# Mutational analysis of a minibinder against a Cryobacterium NifU family protein

The target is a NifU family protein from Cryobacterium, possibly a single domain of it.

Target sequence: MIPLHPEAVHDRPEALRWAMPPGSLGFTGAVRSAPGDLGRLLDTGVLTGLTVGAGSVTTCLSATCSWSSEGAAVRSALHAALENPAEWVPAVAGTPGTRDADLAVAARTVLSGRVGDFIRSHGGVVELVSAHDEVVTVRLTGSCSGCPAVGFTLHARVERALRDLHPGLRSLVAV

Starting minibinder: DKKYYELSLEDPIDNAILTLWFDKDGNLLELYKKVKGEDKPIPLDPEKYKHIFEKKIREYLRENR

Computed backbone of the complex, before any changes:
Amino acid sequence: MIPLHPEAVHDRPEALRWAMPPGSLGFTGAVRSAPGDLGRLLDTGVLTGLTVGAGSVTTCLSATCSWSSEGAAVRSALHAALENPAEWVPAVAGTPGTRDADLAVAARTVLSGRVGDFIRSHGGVVELVSAHDEVVTVRLTGSCSGCPAVGFTLHARVERALRDLHPGLRSLVAV
Amino acid sequence: DKKYYELSLEDPIDNAILTLWFDKDGNLLELYKKVKGEDKPIPLDPEKYKHIFEKKIREYLRENR
Repeated sequence: MIPLHPEAVHDRPEALRWAMPPGSLGFTGAVRSAPGDLGRLLDTGVLTGLTVGAGSVTTCLSATCSWSSEGAAVRSALHAALENPAEWVPAVAGTPGTRDADLAVAARTVLSGRVGDFIRSHGGVVELVSAHDEVVTVRLTGSCSGCPAVGFTLHARVERALRDLHPGLRSLVAV
Repeated sequence: DKKYYELSLEDPIDNAILTLWFDKDGNLLELYKKVKGEDKPIPLDPEKYKHIFEKKIREYLRENR
């Protein structure tokens, strides 16, 4: 049974964030449908929303429900649903291009942020080449493009940051 | 010189308090859950739970050393 620990969400009493091991689901973002009792709670409107984050899932109750009355059922439904991670359907899951677009957004976010700043501070230039089928390809150029030690550090930092934003990532490739 | 740290977390769904024991390096050593109204705490496996509390443990150590 995957460990789940509920945490209050600041200024949102209808919501609980359930801490869980990273990578328990292959995606982040809003959930369109879920298996079993969790799916039924969503379909009937007891839950108004499910959102998967890095290392958590957030459940939002209807305004007509309370955690005191629904909490145990939601916890049990979450435990059961997490036994079937492949049966969860993300809200943005449609054509393959939609998932590729989300992956590209995550990659651009990482490369424009603090990890990208680290690369540039070492004289490197990093470009997004492609984001497809859960594989991100980047090109490293600049003063240390051929240095294995810089390449290893870059790969590890970019991949970790990217996996935090996009847990479904299969691999990061540098060319 | 402190060898162990204790952090308590609420579980409002089970009406319980989780108590975490960890060392100065952030290794979770013991974890138990005390449900309100029960006499004895329930030990939980720290190996199963270590990854969900890593951030809270790290933040606690930064603030309490």

All structures here are computed, and every effect on binding is inferred from a model's assessment of the interface rather than measured.

## 1. Mutant D14G/K33P

Combining D14G with K33P gives a large predicted loss, and the complex can no longer be modelled reliably. In the starting design, the binder's loop residue Asp14 forms a salt bridge with target Arg75, which glycine cannot supply. Binder Lys33 places a like charge near the same arginine. Proline removes that charge, but it also lacks the backbone NH used in strand pairing and may disturb the third strand. Either mutation could be responsible.

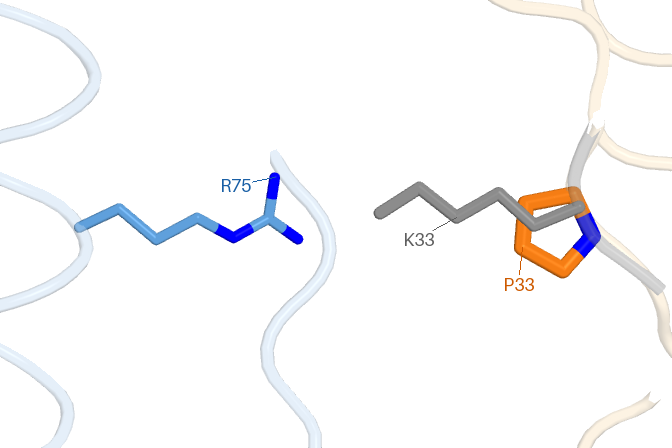
K33P near target Arg75, with the designs superposed, the old side chain in gray, the new one in orange and target residues in blue. Here and below, any dashes link polar atoms that lie close in one sampled model; the text counts only contacts that most of the models share.

## 2. Mutant I13W/K48F

Predicted binding is much weaker with I13W and K48F, which yield no dependable pose. The binder's Ile13 projects from a loop into a site formed by target Pro6, Leu16, Trp18, Trp67, Gly71 and Arg75. Tryptophan suits the largely nonpolar chemistry but may be too bulky. Binder Lys48, in the helix, only grazes target Pro3, making its replacement the less obvious cause.

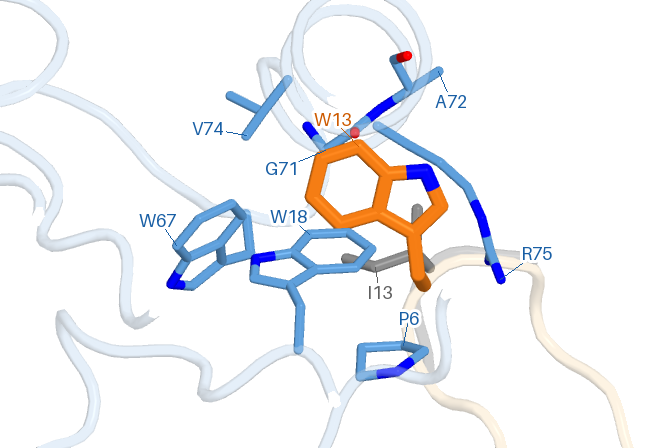
I13W among target Pro6, Trp18, Trp67, Gly71 and Arg75, with the designs superposed.

## 3. Mutant K33H/F53R

The pair K33H and F53R is predicted to be severely damaging, leaving the binder's placement uncertain. Phe53 of the binder helix lies against target His5, and arginine exchanges this aromatic ring for a flexible, charged chain. Histidine at binder position 33 should ease repulsion from target Arg75, but any such benefit fails to rescue the mutant.

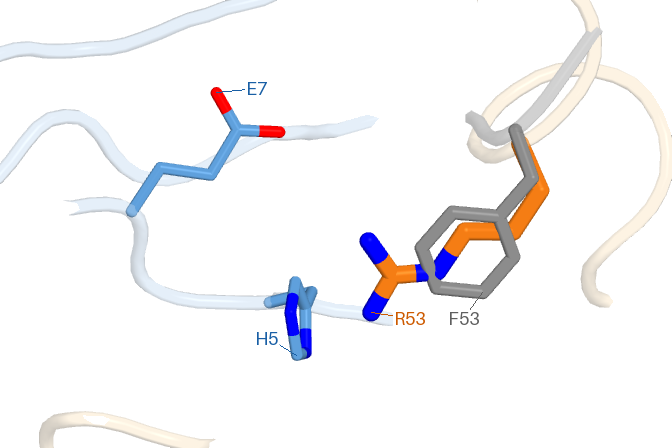
F53R beside target His5 and Glu7, with the designs superposed.

## 4. Mutant D14S/Y49R

D14S together with Y49R is predicted to weaken binding sharply, and no credible complex emerges. Serine cannot replace the charge that binder Asp14 offers target Arg75. Arginine, meanwhile, removes the ring of binder Tyr49, which rests against target Pro3. Aromatic rings are good partners for proline, so both mutations plausibly cost something.

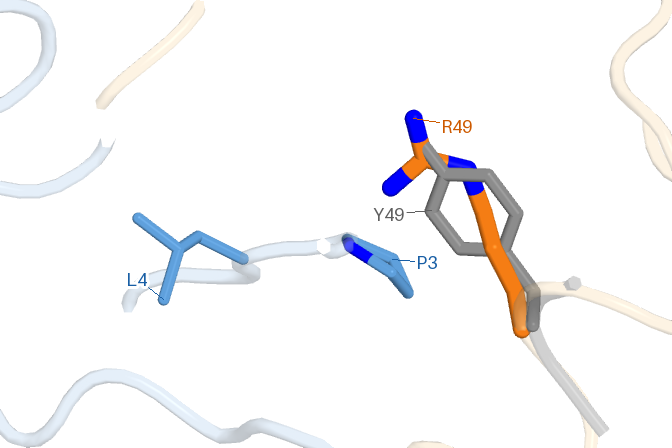
Y49R next to target Pro3 and Leu4, with the designs superposed.

## 5. Mutant D14Y/K56R

A large predicted loss follows from D14Y and K56R, again without a trustworthy pose. Binder Lys56 lies alongside target Glu7 and forms a salt bridge with it, a role arginine could in principle keep. Tyrosine at binder position 14 removes the charge facing target Arg75 and adds bulk. Suspicion therefore falls on D14Y, although it is not tested alone.

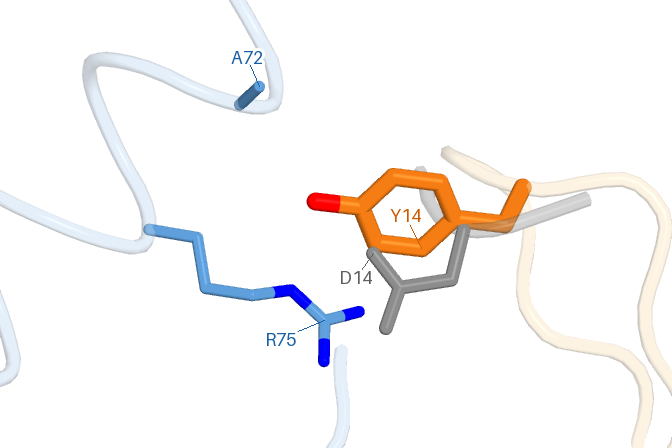
D14Y with target Ala72 and Arg75.

## 6. Mutant I13V/I52E

With I13V and I52E, predicted binding is far weaker and the docking is unresolved. Valine shortens binder Ile13 by one carbon while keeping it branched and nonpolar. The change at binder Ile52 is more drastic. This helix residue sits against target Pro3, Ala19, Met20 and Pro21, where a glutamate would probably shed water without finding a compensating charge.

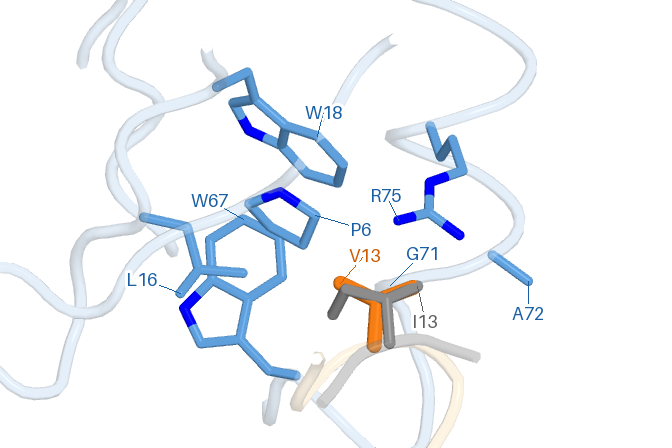
I13V in the site lined by target Pro6, Leu16, Trp18, Trp67, Gly71 and Arg75.

## 7. Mutant E10L/D11L

Introducing E10L and D11L is predicted to be highly damaging, and no reliable binding arrangement is found. Both lie in the binder's first strand. Glu10 makes a backbone hydrogen bond to target His5, which need not depend on its side chain. Binder Asp11 contacts target Pro6 and forms a salt bridge with target Arg75. Leucine cannot make that bridge, a plausible reason for the loss. The starting design remains the current lead.

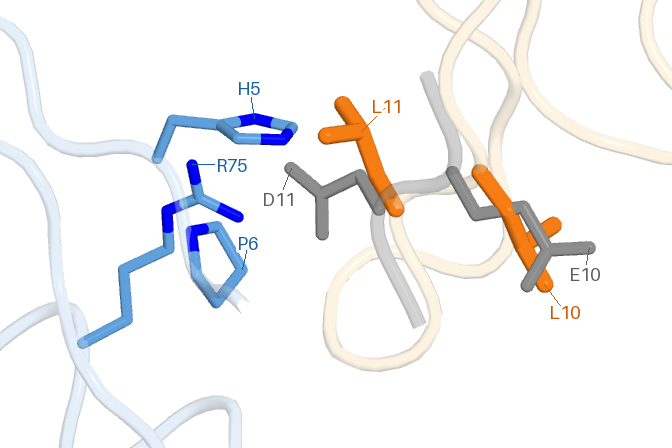
E10L and D11L near target His5, Pro6 and Arg75, with the designs superposed.

## 8. Mutant L18V/F53Y

L18V with F53Y produces a predicted gain. Both binder positions face target His5. Valine, well suited to the binder's second strand, preserves the contact made by Leu18. Tyrosine keeps the ring contact of Phe53 and adds a hydrogen bond to the histidine. That bond is an attractive explanation, but the two mutations cannot be credited separately.

Elsewhere, binder Asp14 settles against target Arg75, while binder Lys48 engages target Pro3 and hydrogen bonds to the backbone of target Met1. Binder Lys56 loses its close fit against target Glu7 but keeps the salt bridge. This mutant becomes the current lead, and both mutations are carried forward.

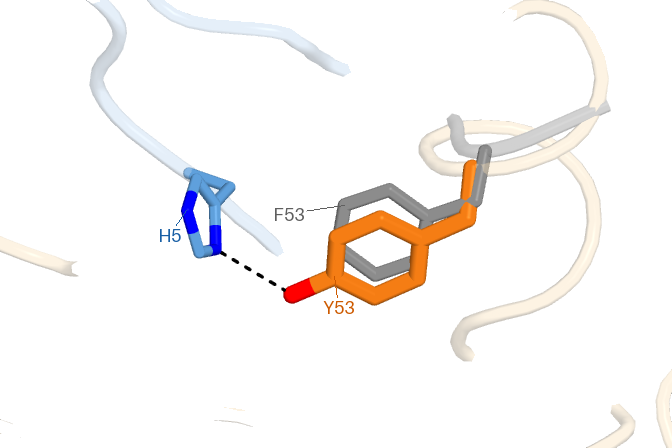
F53Y beside target His5, with the designs superposed.

## 9. Mutant L9A/Y49F

Relative to the current lead, L9A and Y49F are predicted to weaken binding. Binder position 9, in the first strand, only brushes target His5 as either leucine or alanine. Binder Phe49 meets target Pro3 just as tyrosine does. The contacts do not explain the loss, though alanine may support the strand less well.

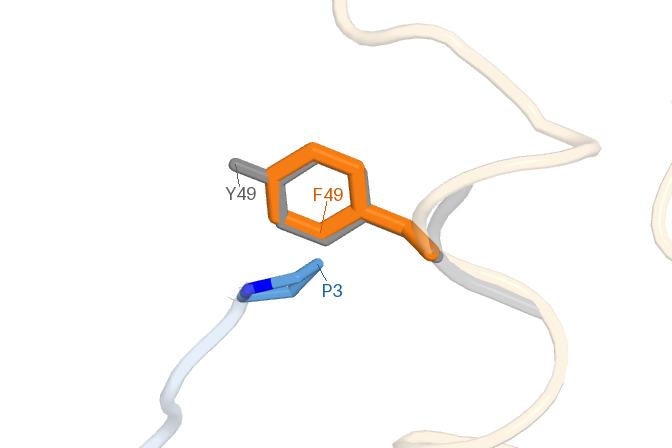
Y49F beside target Pro3.

## 10. Mutant V18F/H51F

The substitutions V18F and H51F bring a large predicted loss. Binder Phe18 still contacts target His5, and position 51 of the binder helix remains at the fringe of target Pro22. Binder Lys33 is no longer near target Arg75, which should, if anything, help. Crowding by the larger residue at position 18 is conceivable, but the contacts offer no clear cause.

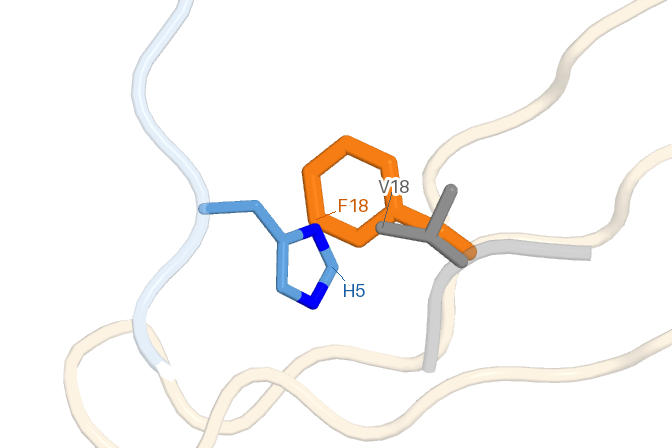
V18F beside target His5.

## 11. Mutant I13V/K33Y

Predicted binding is weaker when I13V is paired with K33Y. Binder Val13 retains target Pro6, Trp18, Gly71 and Arg75 but no longer reaches Leu16 or Trp67, while the neighbouring binder Pro12 comes against target Pro6. Binder Tyr33 removes the like charge near target Arg75 and makes no persistent contact of its own. Relieving an apparent repulsion is thus not enough to improve this mutant.

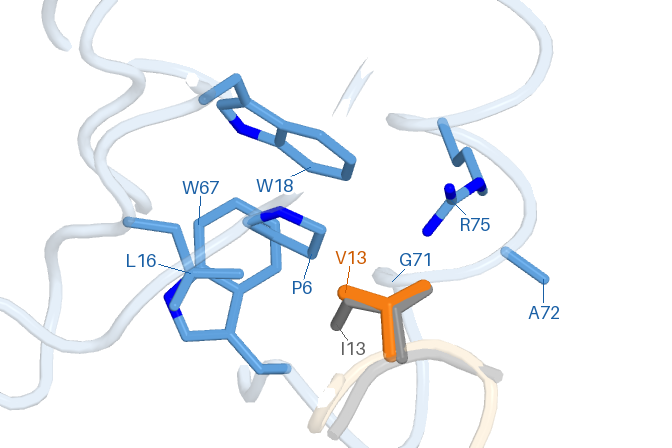
I13V with target Pro6, Leu16, Trp18, Trp67, Gly71 and Arg75.

## 12. Mutant L9F/I13V

The combination of L9F and I13V is predicted to be damaging. Binder Val13 again gives up target Leu16 and Trp67. Binder Phe9 makes fuller contact with target His5 than leucine does, and binder Asp11 also reaches the histidine, but binder Val18 loses it. The new ring may simply rearrange the packing around His5 without improving it.

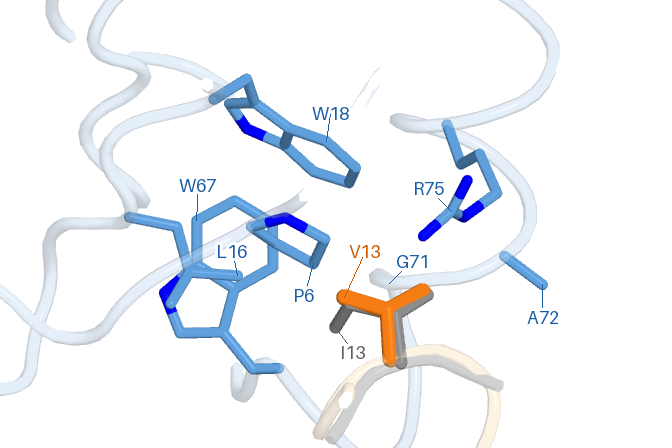
I13V surrounded by target Pro6, Leu16, Trp18, Trp67, Gly71 and Arg75.

## 13. Mutant I13V/H51E

I13V combined with H51E is predicted to strengthen binding. Binder Glu51 lies against target Pro22, which histidine scarcely reaches, presumably using the nonpolar stem of its side chain. Binder Val13 keeps the same reduced set of partners, and binder Pro12 contacts target Pro6, as in mutant 11.

Because I13V also appears in mutants with predicted losses, the accompanying mutation seems to decide the outcome. This points toward H51E without showing whether valine itself helps. Both mutations are retained in what is now the current lead.

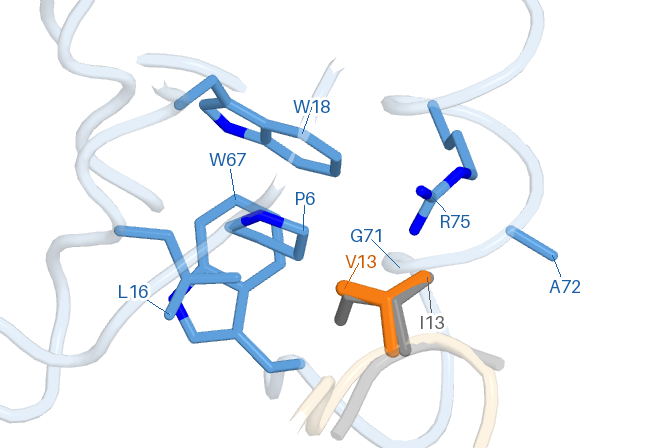
I13V facing target Pro6, Leu16, Trp18, Trp67, Gly71 and Arg75.

## 14. Mutant E51K/I52E

E51K and I52E cause a large predicted loss, with no well-defined complex. In the current lead, binder Ile52 contacts target Leu4 as well as Pro3, Ala19, Met20 and Pro21. Glutamate again puts a charge against this nonpolar patch. Lysine simultaneously reverses the charge of the binder residue beside target Pro22, which may add to the damage.

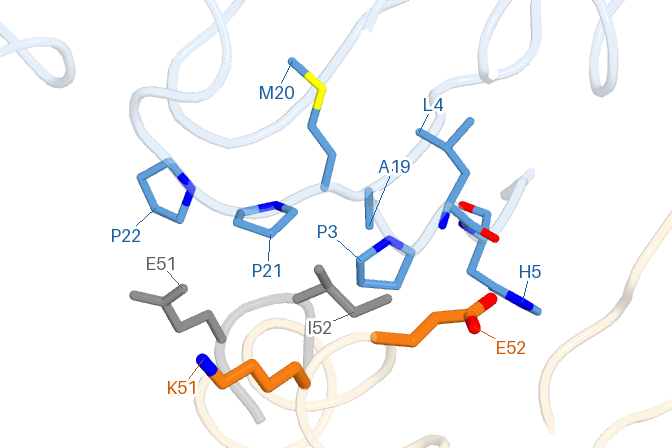
E51K and I52E near target Pro3, Leu4, Ala19, Met20, Pro21 and Pro22.

## 15. Mutant V18H/Y53L

Predicted binding becomes much weaker with V18H and Y53L, and the pose is unreliable. Leucine offers neither the ring nor the hydroxyl with which binder Tyr53 engages target His5. Histidine replaces the compact binder Val18 with a larger, polar group. Both of these supports for the target histidine change together, so their contributions remain entangled.

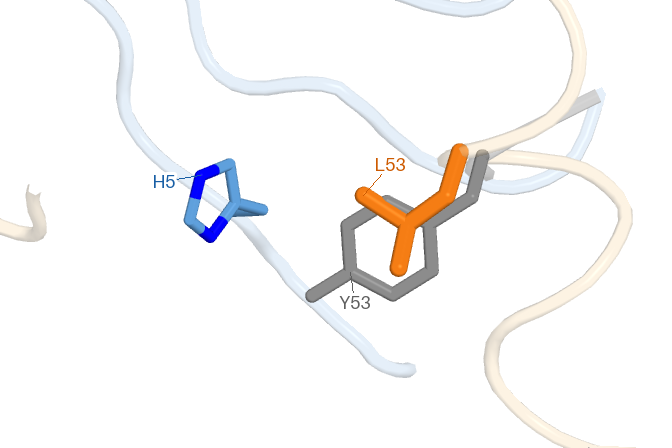
Y53L beside target His5.

## 16. Mutant D11E/K48E

Together, D11E and K48E give a predicted loss. Binder Glu11 preserves the contact with target Pro6 and the salt bridge to Arg75, and also reaches target His5. However, binder Val13 and Asp14 no longer fit closely against that arginine, suggesting that the longer side chain shifts the local geometry. Binder Glu48 cannot donate lysine's hydrogen bond to the backbone of target Met1, and only skims Met1 and Pro3. Either change could outweigh the added contact.

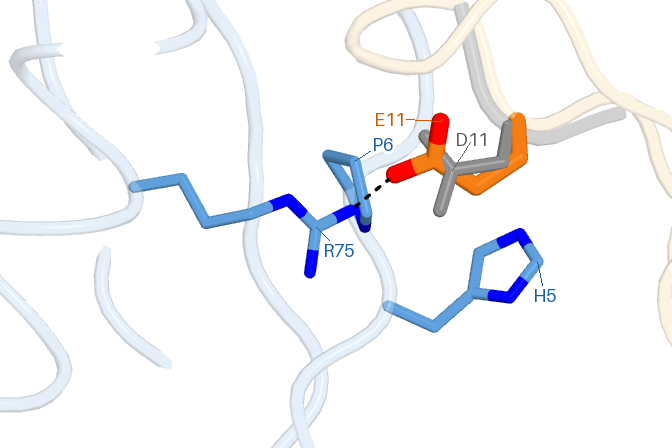
D11E with target His5, Pro6 and Arg75.

## 17. Mutant D39E/I52E

D39E with I52E is predicted to be severely damaging, and the model finds no convincing placement. Binder Asp39 lies in a loop with no lasting target contact, and its replacement is conservative. I52E is therefore the likelier cause. It accompanies a large predicted loss with every partner mutation tried, consistent with the patch around target Ala19 and Met20 disfavoring a charge.

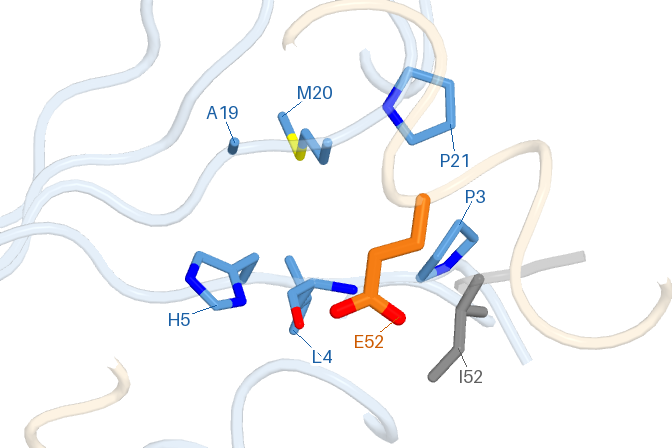
I52E against target Pro3, Leu4, Ala19, Met20 and Pro21.

## 18. Mutant V18L/I52L

V18L and I52L are predicted to weaken binding greatly. Binder Leu18 still meets target His5, and binder Leu52 keeps target Pro3, Leu4, Ala19 and Met20 but loses Pro21. Nearby, binder Lys48 loses its fit against target Pro3, as does binder Glu51 against target Pro22. Leucine's different branching may alter how the helix sits, although the reversion at position 18 could also contribute.

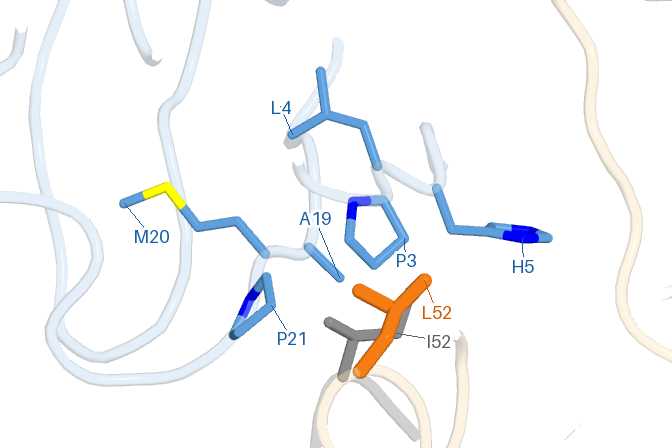
I52L against target Pro3, Leu4, Ala19, Met20 and Pro21.

## The resulting design and the target's preferences

The best design overall is mutant 13, carrying I13V, L18V, H51E and F53Y. Its interface is modelled with confidence, and its predicted binding is far stronger than that of the starting design.

Final minibinder: DKKYYELSLEDPVDNAIVTLWFDKDGNLLELYKKVKGEDKPIPLDPEKYKEIYEKKIREYLRENR

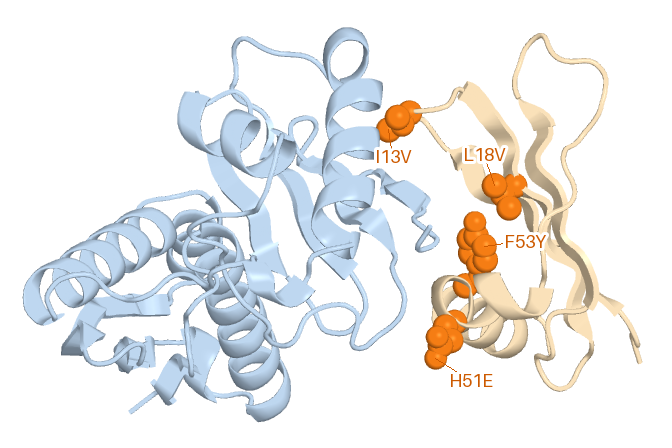
The whole final complex, with the target in pale blue, the binder in pale orange and side chains that differ from the start as orange spheres.

Since the mutations come in pairs, preferences at individual positions remain inferences. Along the binder helix, the predictions favor isoleucine at 52 for the nonpolar patch formed by target Pro3, Leu4 and Ala19 to Pro21. Around it, they favor Tyr49 against target Pro3, Glu51 against Pro22, Lys48 as a donor to the Met1 backbone, and Lys56 opposite Glu7. Target His5 appears best served by a hydrogen-bonding aromatic ring at binder position 53, a compact valine at 18 and the backbone of residue 10.

At target Arg75, the predictions favor short acidic side chains at binder positions 11 and 14. Between them, position 13 suits a branched aliphatic residue, valine or isoleucine, facing target Pro6, Trp18 and Gly71.

The changes to avoid, on these predictions, are a charge or even leucine at binder position 52, bulky rings at 13 or 18, loss of the ring at 49 or 53, and removal of either aspartate facing target Arg75. Binder Lys33 looks unfavorable beside that arginine, yet no mutant replacing it yields a predicted gain.